Interviewer: Which surface of the target does this nanobody cover? The target is the PRC barrel domain of ribosome maturation factor RimM from Dehalococcoides mccartyi.

Target sequence: KGVYYDFQLIGLEVTDLSGNRIGQIKEILHMPSNDIYVSSYGAKEALIPAVKDVVKEINLQKGQVIIDPIPGL

Starting nanobody: EVQLVESGGGLVQAGGSLRLSCAASGFTYKIDLETWYRQAPGKEREWVAAINIDGIANYADSVKGRFTISRDNSKNTVYLQMNSLKPEDTAVYYCNVVDLTRAGKPKEYWGQGTQVTVSS

Predicted structure:
């Protein structure tokens, strides 16, 4: 639970809680601090910390990862 | 050579504010991800906030609405504005940078830490 192989995550669509598209997971970096999802959208890359506070949902059937990149106002 | 220097820590009363800085030298324009962690005595290191090169910011649930991470690309400096501080925010705060641009392998760098103490 909450443990995924790289092949399960690569290709998933990344969106924020508002539905804005961040990109698609192209690579997982296994850093000593925590895993980082590399999300790309065209020439842009976003590094997403794979921590519970950021990654809110992983839905393999929909091919989607939902993140919370913005604090509550 | 990359060096990260945290500053801005100190002693503050509950409800107060502090702004932490993480100044990167040896990097030019390529801080791919900067992360603030904190560690209180006897506790495990806690992920606090991170900001991407594209300006996408993420926060731990425990600090959302109180802390704001920002960056000044011209100075290669990242800030953590901490408002409404609570005694449980007391910790040594560490700056961490991940750099993807060197040798194709990601590299991780740490600062020395800056103490934040929030008195009740």

Designer: It covers hydrophobic strand residues, L29, I36 and L47, and the target loops around S33, V54 and P69, numbering sequentially along each chain. All structures and binding outcomes here are computed rather than measured.

Interviewer: Does D32T in the binder push predicted affinity up or down?

Designer: Up, so this variant becomes the template, the design we build on. Either CDR1 residue only grazes target L47, but binder I31 gains packing against target E45 and L47, and binder L33 against P49. The benefit may come through those neighbours.

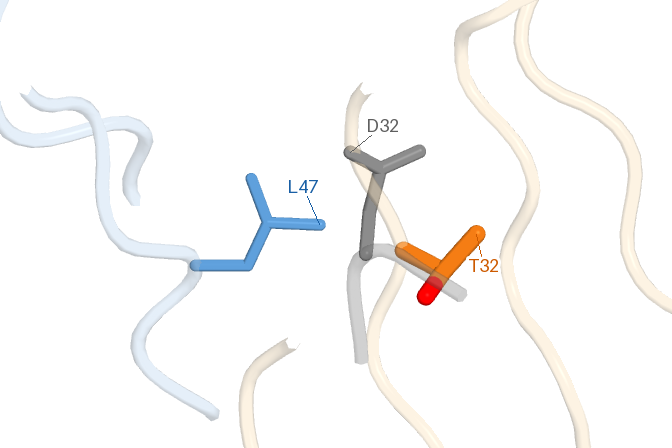
D32T beside target L47, with the old side chain gray, the new one orange and target residues blue. Only one of the repeated predictions is pictured each time, with dashes for its possible hydrogen bonds; some don't hold up in repeat predictions, and the text doesn't count them.

Interviewer: Would you expect N58D/E108Q to destabilise the complex?

Designer: Yes, likely severely, and no reliable binding arrangement emerges. In the template, N58 in CDR2 rests against target V54, and E108 in CDR3 hydrogen-bonds to target S33. Both changes alter charge, and either could be responsible.

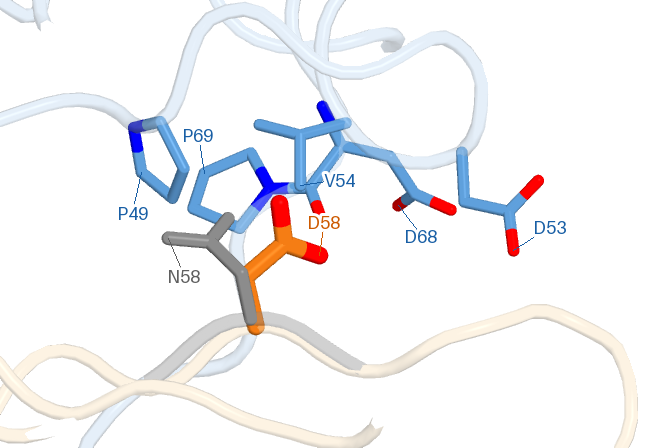
N58D laid onto the template's pose, near target D53, V54 and D68.

Interviewer: Is E108L alone predicted to bind less well than the template?

Designer: Yes, much weaker binding is predicted, again with no convincing placement. Leucine's side chain cannot hydrogen-bond to target S33, which suggests that this polar contact matters.

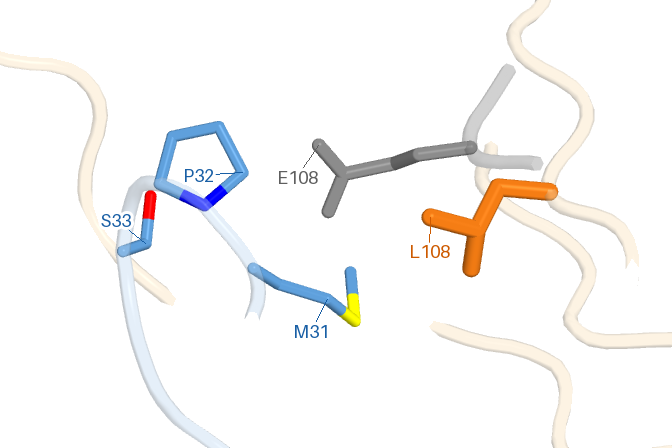
E108L beside target M31, P32 and S33.

Interviewer: Before I put N58F on the order sheet, does it hurt binding?

Designer: No, it's predicted to help, and it joins the template. Asparagine meets only target V54, whereas the ring reaches I48, P49, V54 and P69, plausibly filling a hydrophobic patch. Binder D54 and I56 also gain contact with target Y41, and D54 forms a salt bridge with target K44, while binder I31 and N52 lose some packing.

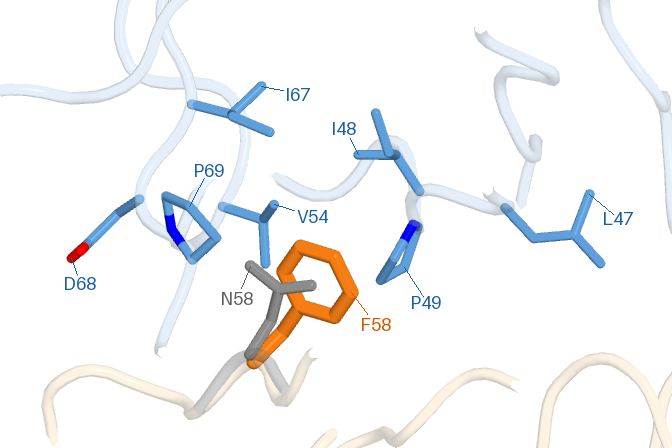
N58F among target I48, P49, V54 and P69.

Interviewer: Which way does F58R move affinity?

Designer: Sharply down, in the model. Arginine keeps target V54 and hydrogen-bonds to the D68 backbone, but gives up I48, P49 and P69. Binder A57 also loses its backbone bond to target I70. A flexible, charged chain seems a poor substitute for the ring.

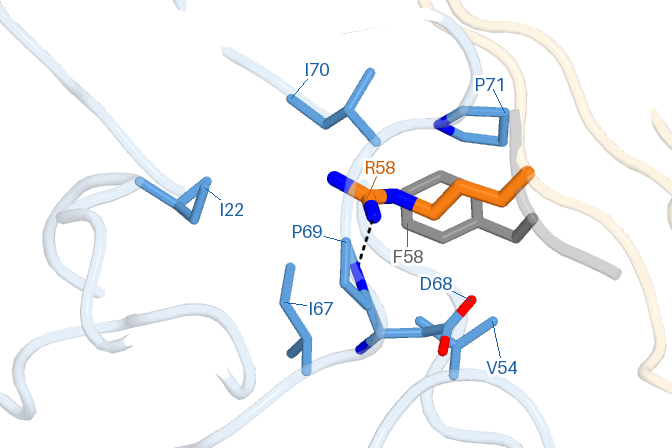
F58R near target V54, D68 and P69.

Interviewer: Would G55Y/L100R destabilise the complex?

Designer: No, predicted stability is about the same, so the template stands. In CDR2, tyrosine keeps glycine's backbone bond to target G72 and adds packing with G72 and L73. In CDR3, arginine retains target L29 and adds salt bridges to E27 and E45. Its proximity to the target's positive K26, and the loss of contacts with target Y41 and K44, may offset those gains.

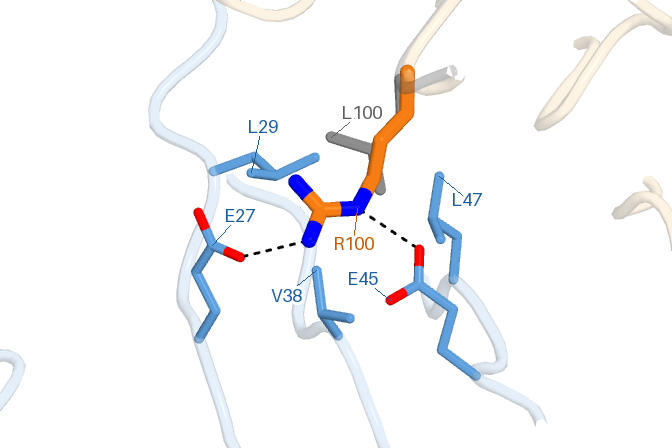
L100R near target E27, L29, E45 and L47.

Interviewer: Should G55N/F58P bind less well than the template?

Designer: Yes, far weaker binding is expected. Binder position 55 loses its bond to target G72, and proline touches target V54 and P69 but misses I48 and P49. Proline also restricts the backbone, though the two changes' effects can't be separated.

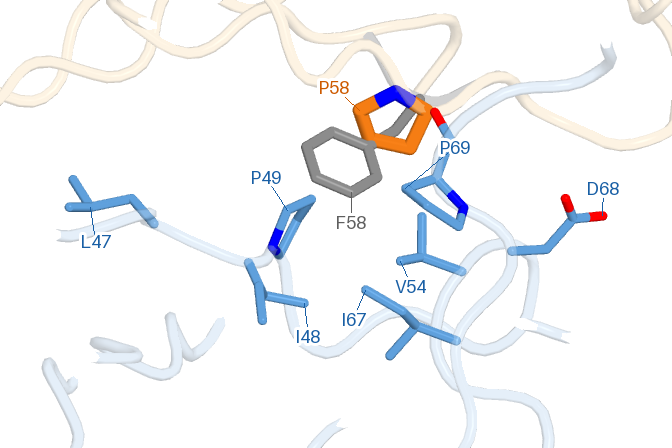
F58P among target I48, P49, V54 and P69.

Interviewer: Does L33E/I56W hurt binding?

Designer: Yes, predicted binding suffers badly. In CDR1, glutamate keeps target L47 but loses I36, putting a charge against a hydrophobic surface. In CDR2, the bulky tryptophan trades target Y41 for I22, and binder D54 loses its salt bridge. Either change could be costly.

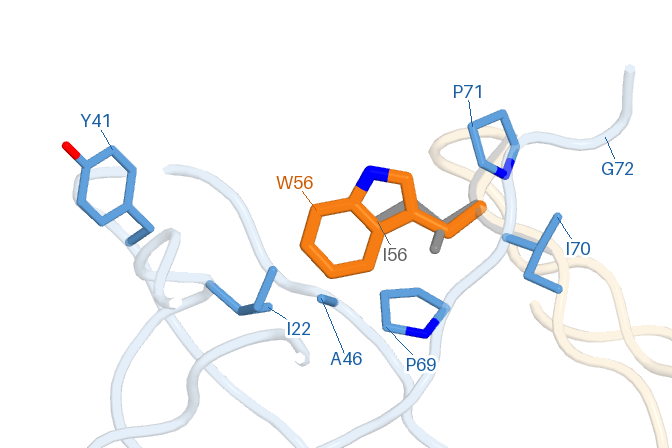
I56W near target I22, Y41 and P69.

Interviewer: What's your opinion of G55L: affinity up or down?

Designer: Neither, the prediction suggests. Leucine preserves the backbone bond to target G72 and adds contact with G72 and L73. There seems to be room for a side chain, but little reward, so the template keeps glycine.

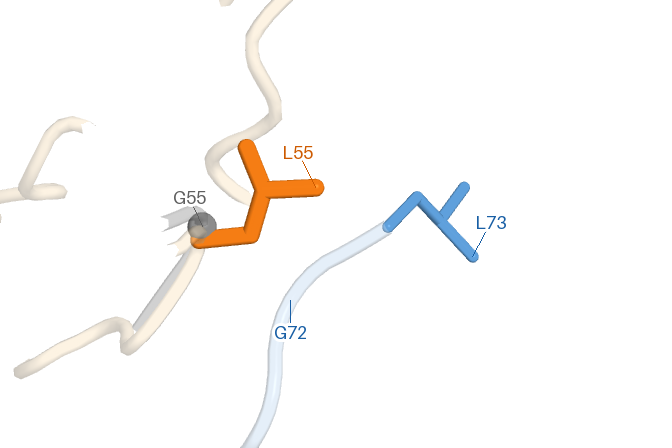
G55L beside target G72 and L73.

Interviewer: Do you expect L100V to make the complex less stable?

Designer: No, modelled stability stays about level, and leucine remains. It sits against target L29, while the shorter valine only brushes L29 and L47, so that packing apparently contributes little.

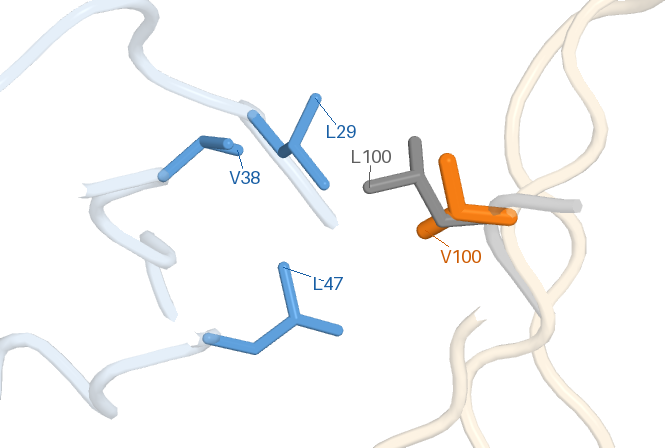
L100V near target L29, V38 and L47.

Interviewer: Is the P106L variant expected to bind less well than the template?

Designer: Yes, weaker binding is predicted. This CDR3 proline lies against target L29 and M31, and leucine keeps only M31. Binder D54 also loses target Y41. Proline's rigid ring may help hold the loop in place.

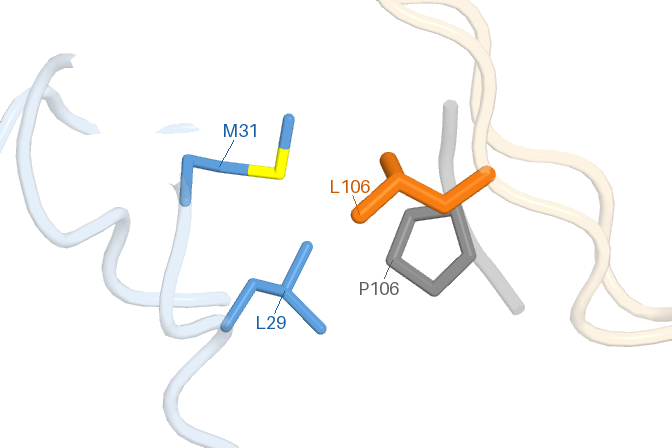
P106L beside target L29 and M31.

Interviewer: Before I order F58Q/Y59E, does it cost any binding?

Designer: Yes, computed binding falls. Glutamine holds target V54 and P69 but loses I48 and P49, while binder position 59 touches target I70 either way. That fits a preference for the ring at 58, although the new charge at 59 may contribute.

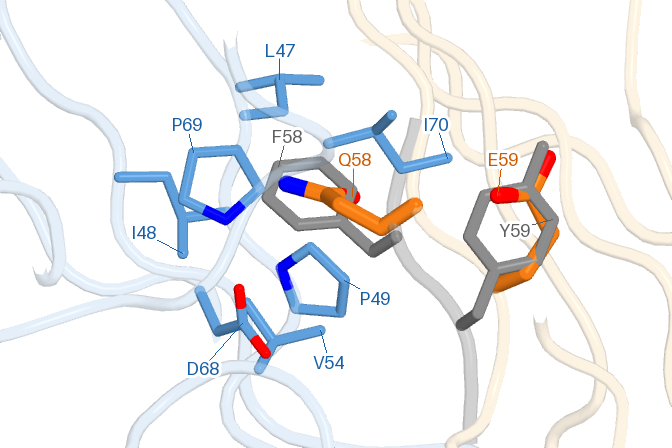
F58Q/Y59E near target I48, P49, V54, P69 and I70.

Interviewer: Does L100M/E108K raise or lower affinity?

Designer: It lowers predicted affinity greatly, leaving the binder's position uncertain. The changes replace the leucine against target L29 and reverse the charge of the residue bonded to target S33. Neither is isolated here, but the result resembles that of E108L.

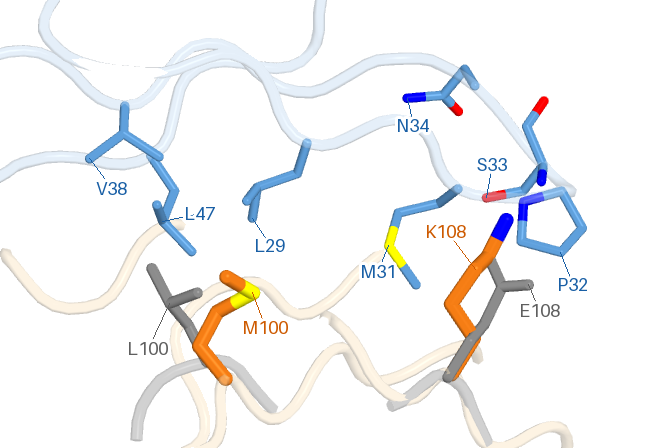
L100M/E108K laid onto the template's pose, near target L29, M31, S33 and L47.

Interviewer: Would you expect G55Y/I56M to destabilise the complex?

Designer: No, it's predicted to be stabilised, and both changes enter the template. Tyrosine keeps the bond to target G72 and leans on L73. Position 56 leaves target Y41 for I22 and P69, a hydrophobic pair that may suit flexible methionine. Binder framework residue R71 also gains a backbone bond to target L73. The credit belongs to the changes jointly.

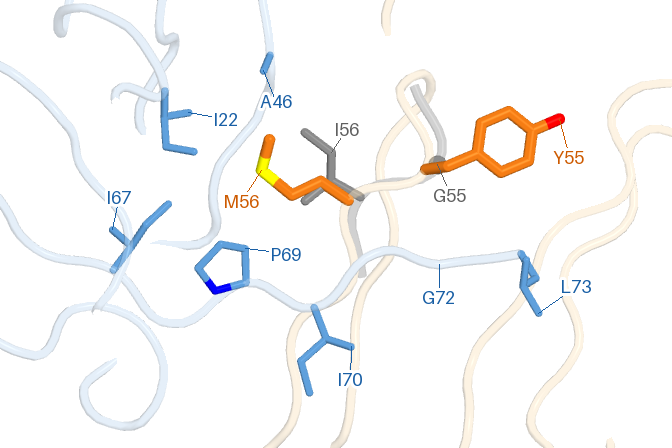
G55Y/I56M near target I22, P69, G72 and L73.

Interviewer: Should Y55F bind less well than this template?

Designer: No, comparable binding is expected, and tyrosine stays. Phenylalanine makes the same contacts with target G72 and L73, so the hydroxyl looks dispensable. Binder M56 loses target P69 without evident cost.

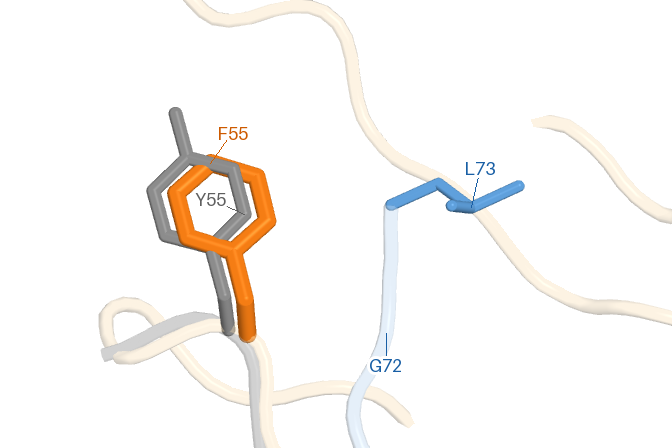
Y55F beside target G72 and L73.

Interviewer: Is Y55Q/A57Q harmful to binding?

Designer: No, it's predicted to be essentially neutral, and the template is unchanged. The ring's packing and binder R71's bond, both to target L73, disappear. Yet both CDR2 positions keep their backbone bonds, to target G72 and I70, which may explain the tolerance.

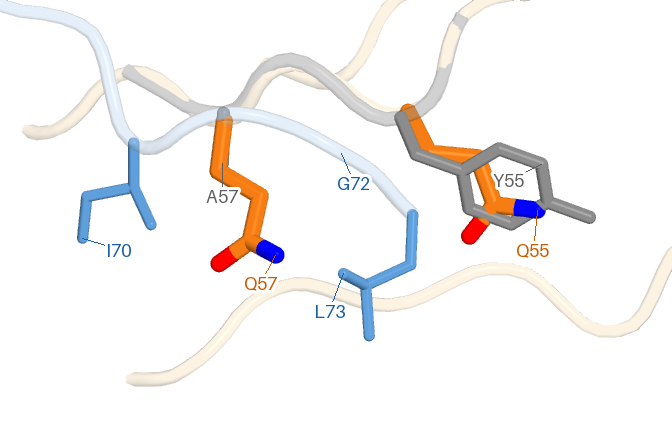
Y55Q/A57Q beside target I70, G72 and L73.

Interviewer: Does T32E/L100R push affinity up or down?

Designer: Up, by prediction, and both are carried forward. Binder position 32 still only skims target L47. Arginine keeps target L29 and swaps V38 packing for a salt bridge with E45. Binder E108 gains contact with target P32 and a bond to the S33 backbone, while binder I31 and L33 lose some packing. The salt bridge may help, but L100R alongside G55Y was neutral, so neither change can claim the gain alone.

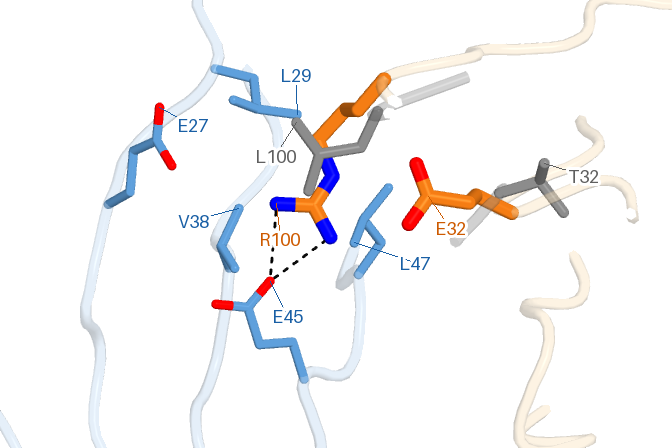
T32E/L100R with target L29, V38, E45 and L47.

Interviewer: Which design comes out best overall?

Designer: That variant, which is predicted to bind far better than the starting nanobody and differs from it by D32E/G55Y/I56M/N58F/L100R.

Its sequence: EVQLVESGGGLVQAGGSLRLSCAASGFTYKIELETWYRQAPGKEREWVAAINIDYMAFYADSVKGRFTISRDNSKNTVYLQMNSLKPEDTAVYYCNVVDRTRAGKPKEYWGQGTQVTVSS

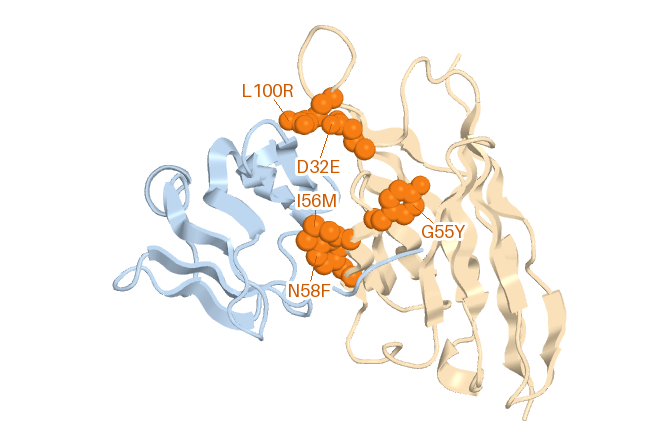
The whole final complex, with the target pale blue, the binder pale orange and side chains that differ from the start as orange spheres.

Interviewer: So what does this target want from a binder?

Designer: The predictions most clearly favor phenylalanine at binder position 58, against target I48, P49, V54 and P69, and glutamate at 108, bonded to target S33. They also favor proline at 106 against target L29 and M31. Methionine at 56, glutamate at 32 and arginine at 100 belong to favored pairs, so their individual value is less certain.

Binder positions 55 and 57 bond through their backbones to target G72 and I70, and several side chains fit at 55. Framework residues Y37, W47, D61 and K64 also contact the target, but no variant tests them.

The predictions disfavor replacing the binder's E108 or putting leucine at 106. They also disfavor arginine at 58, as well as the paired changes that put aspartate, glutamine or proline there. Keeping binder L33 hydrophobic against target I36 and L47 looks prudent, though that too rests on a paired change.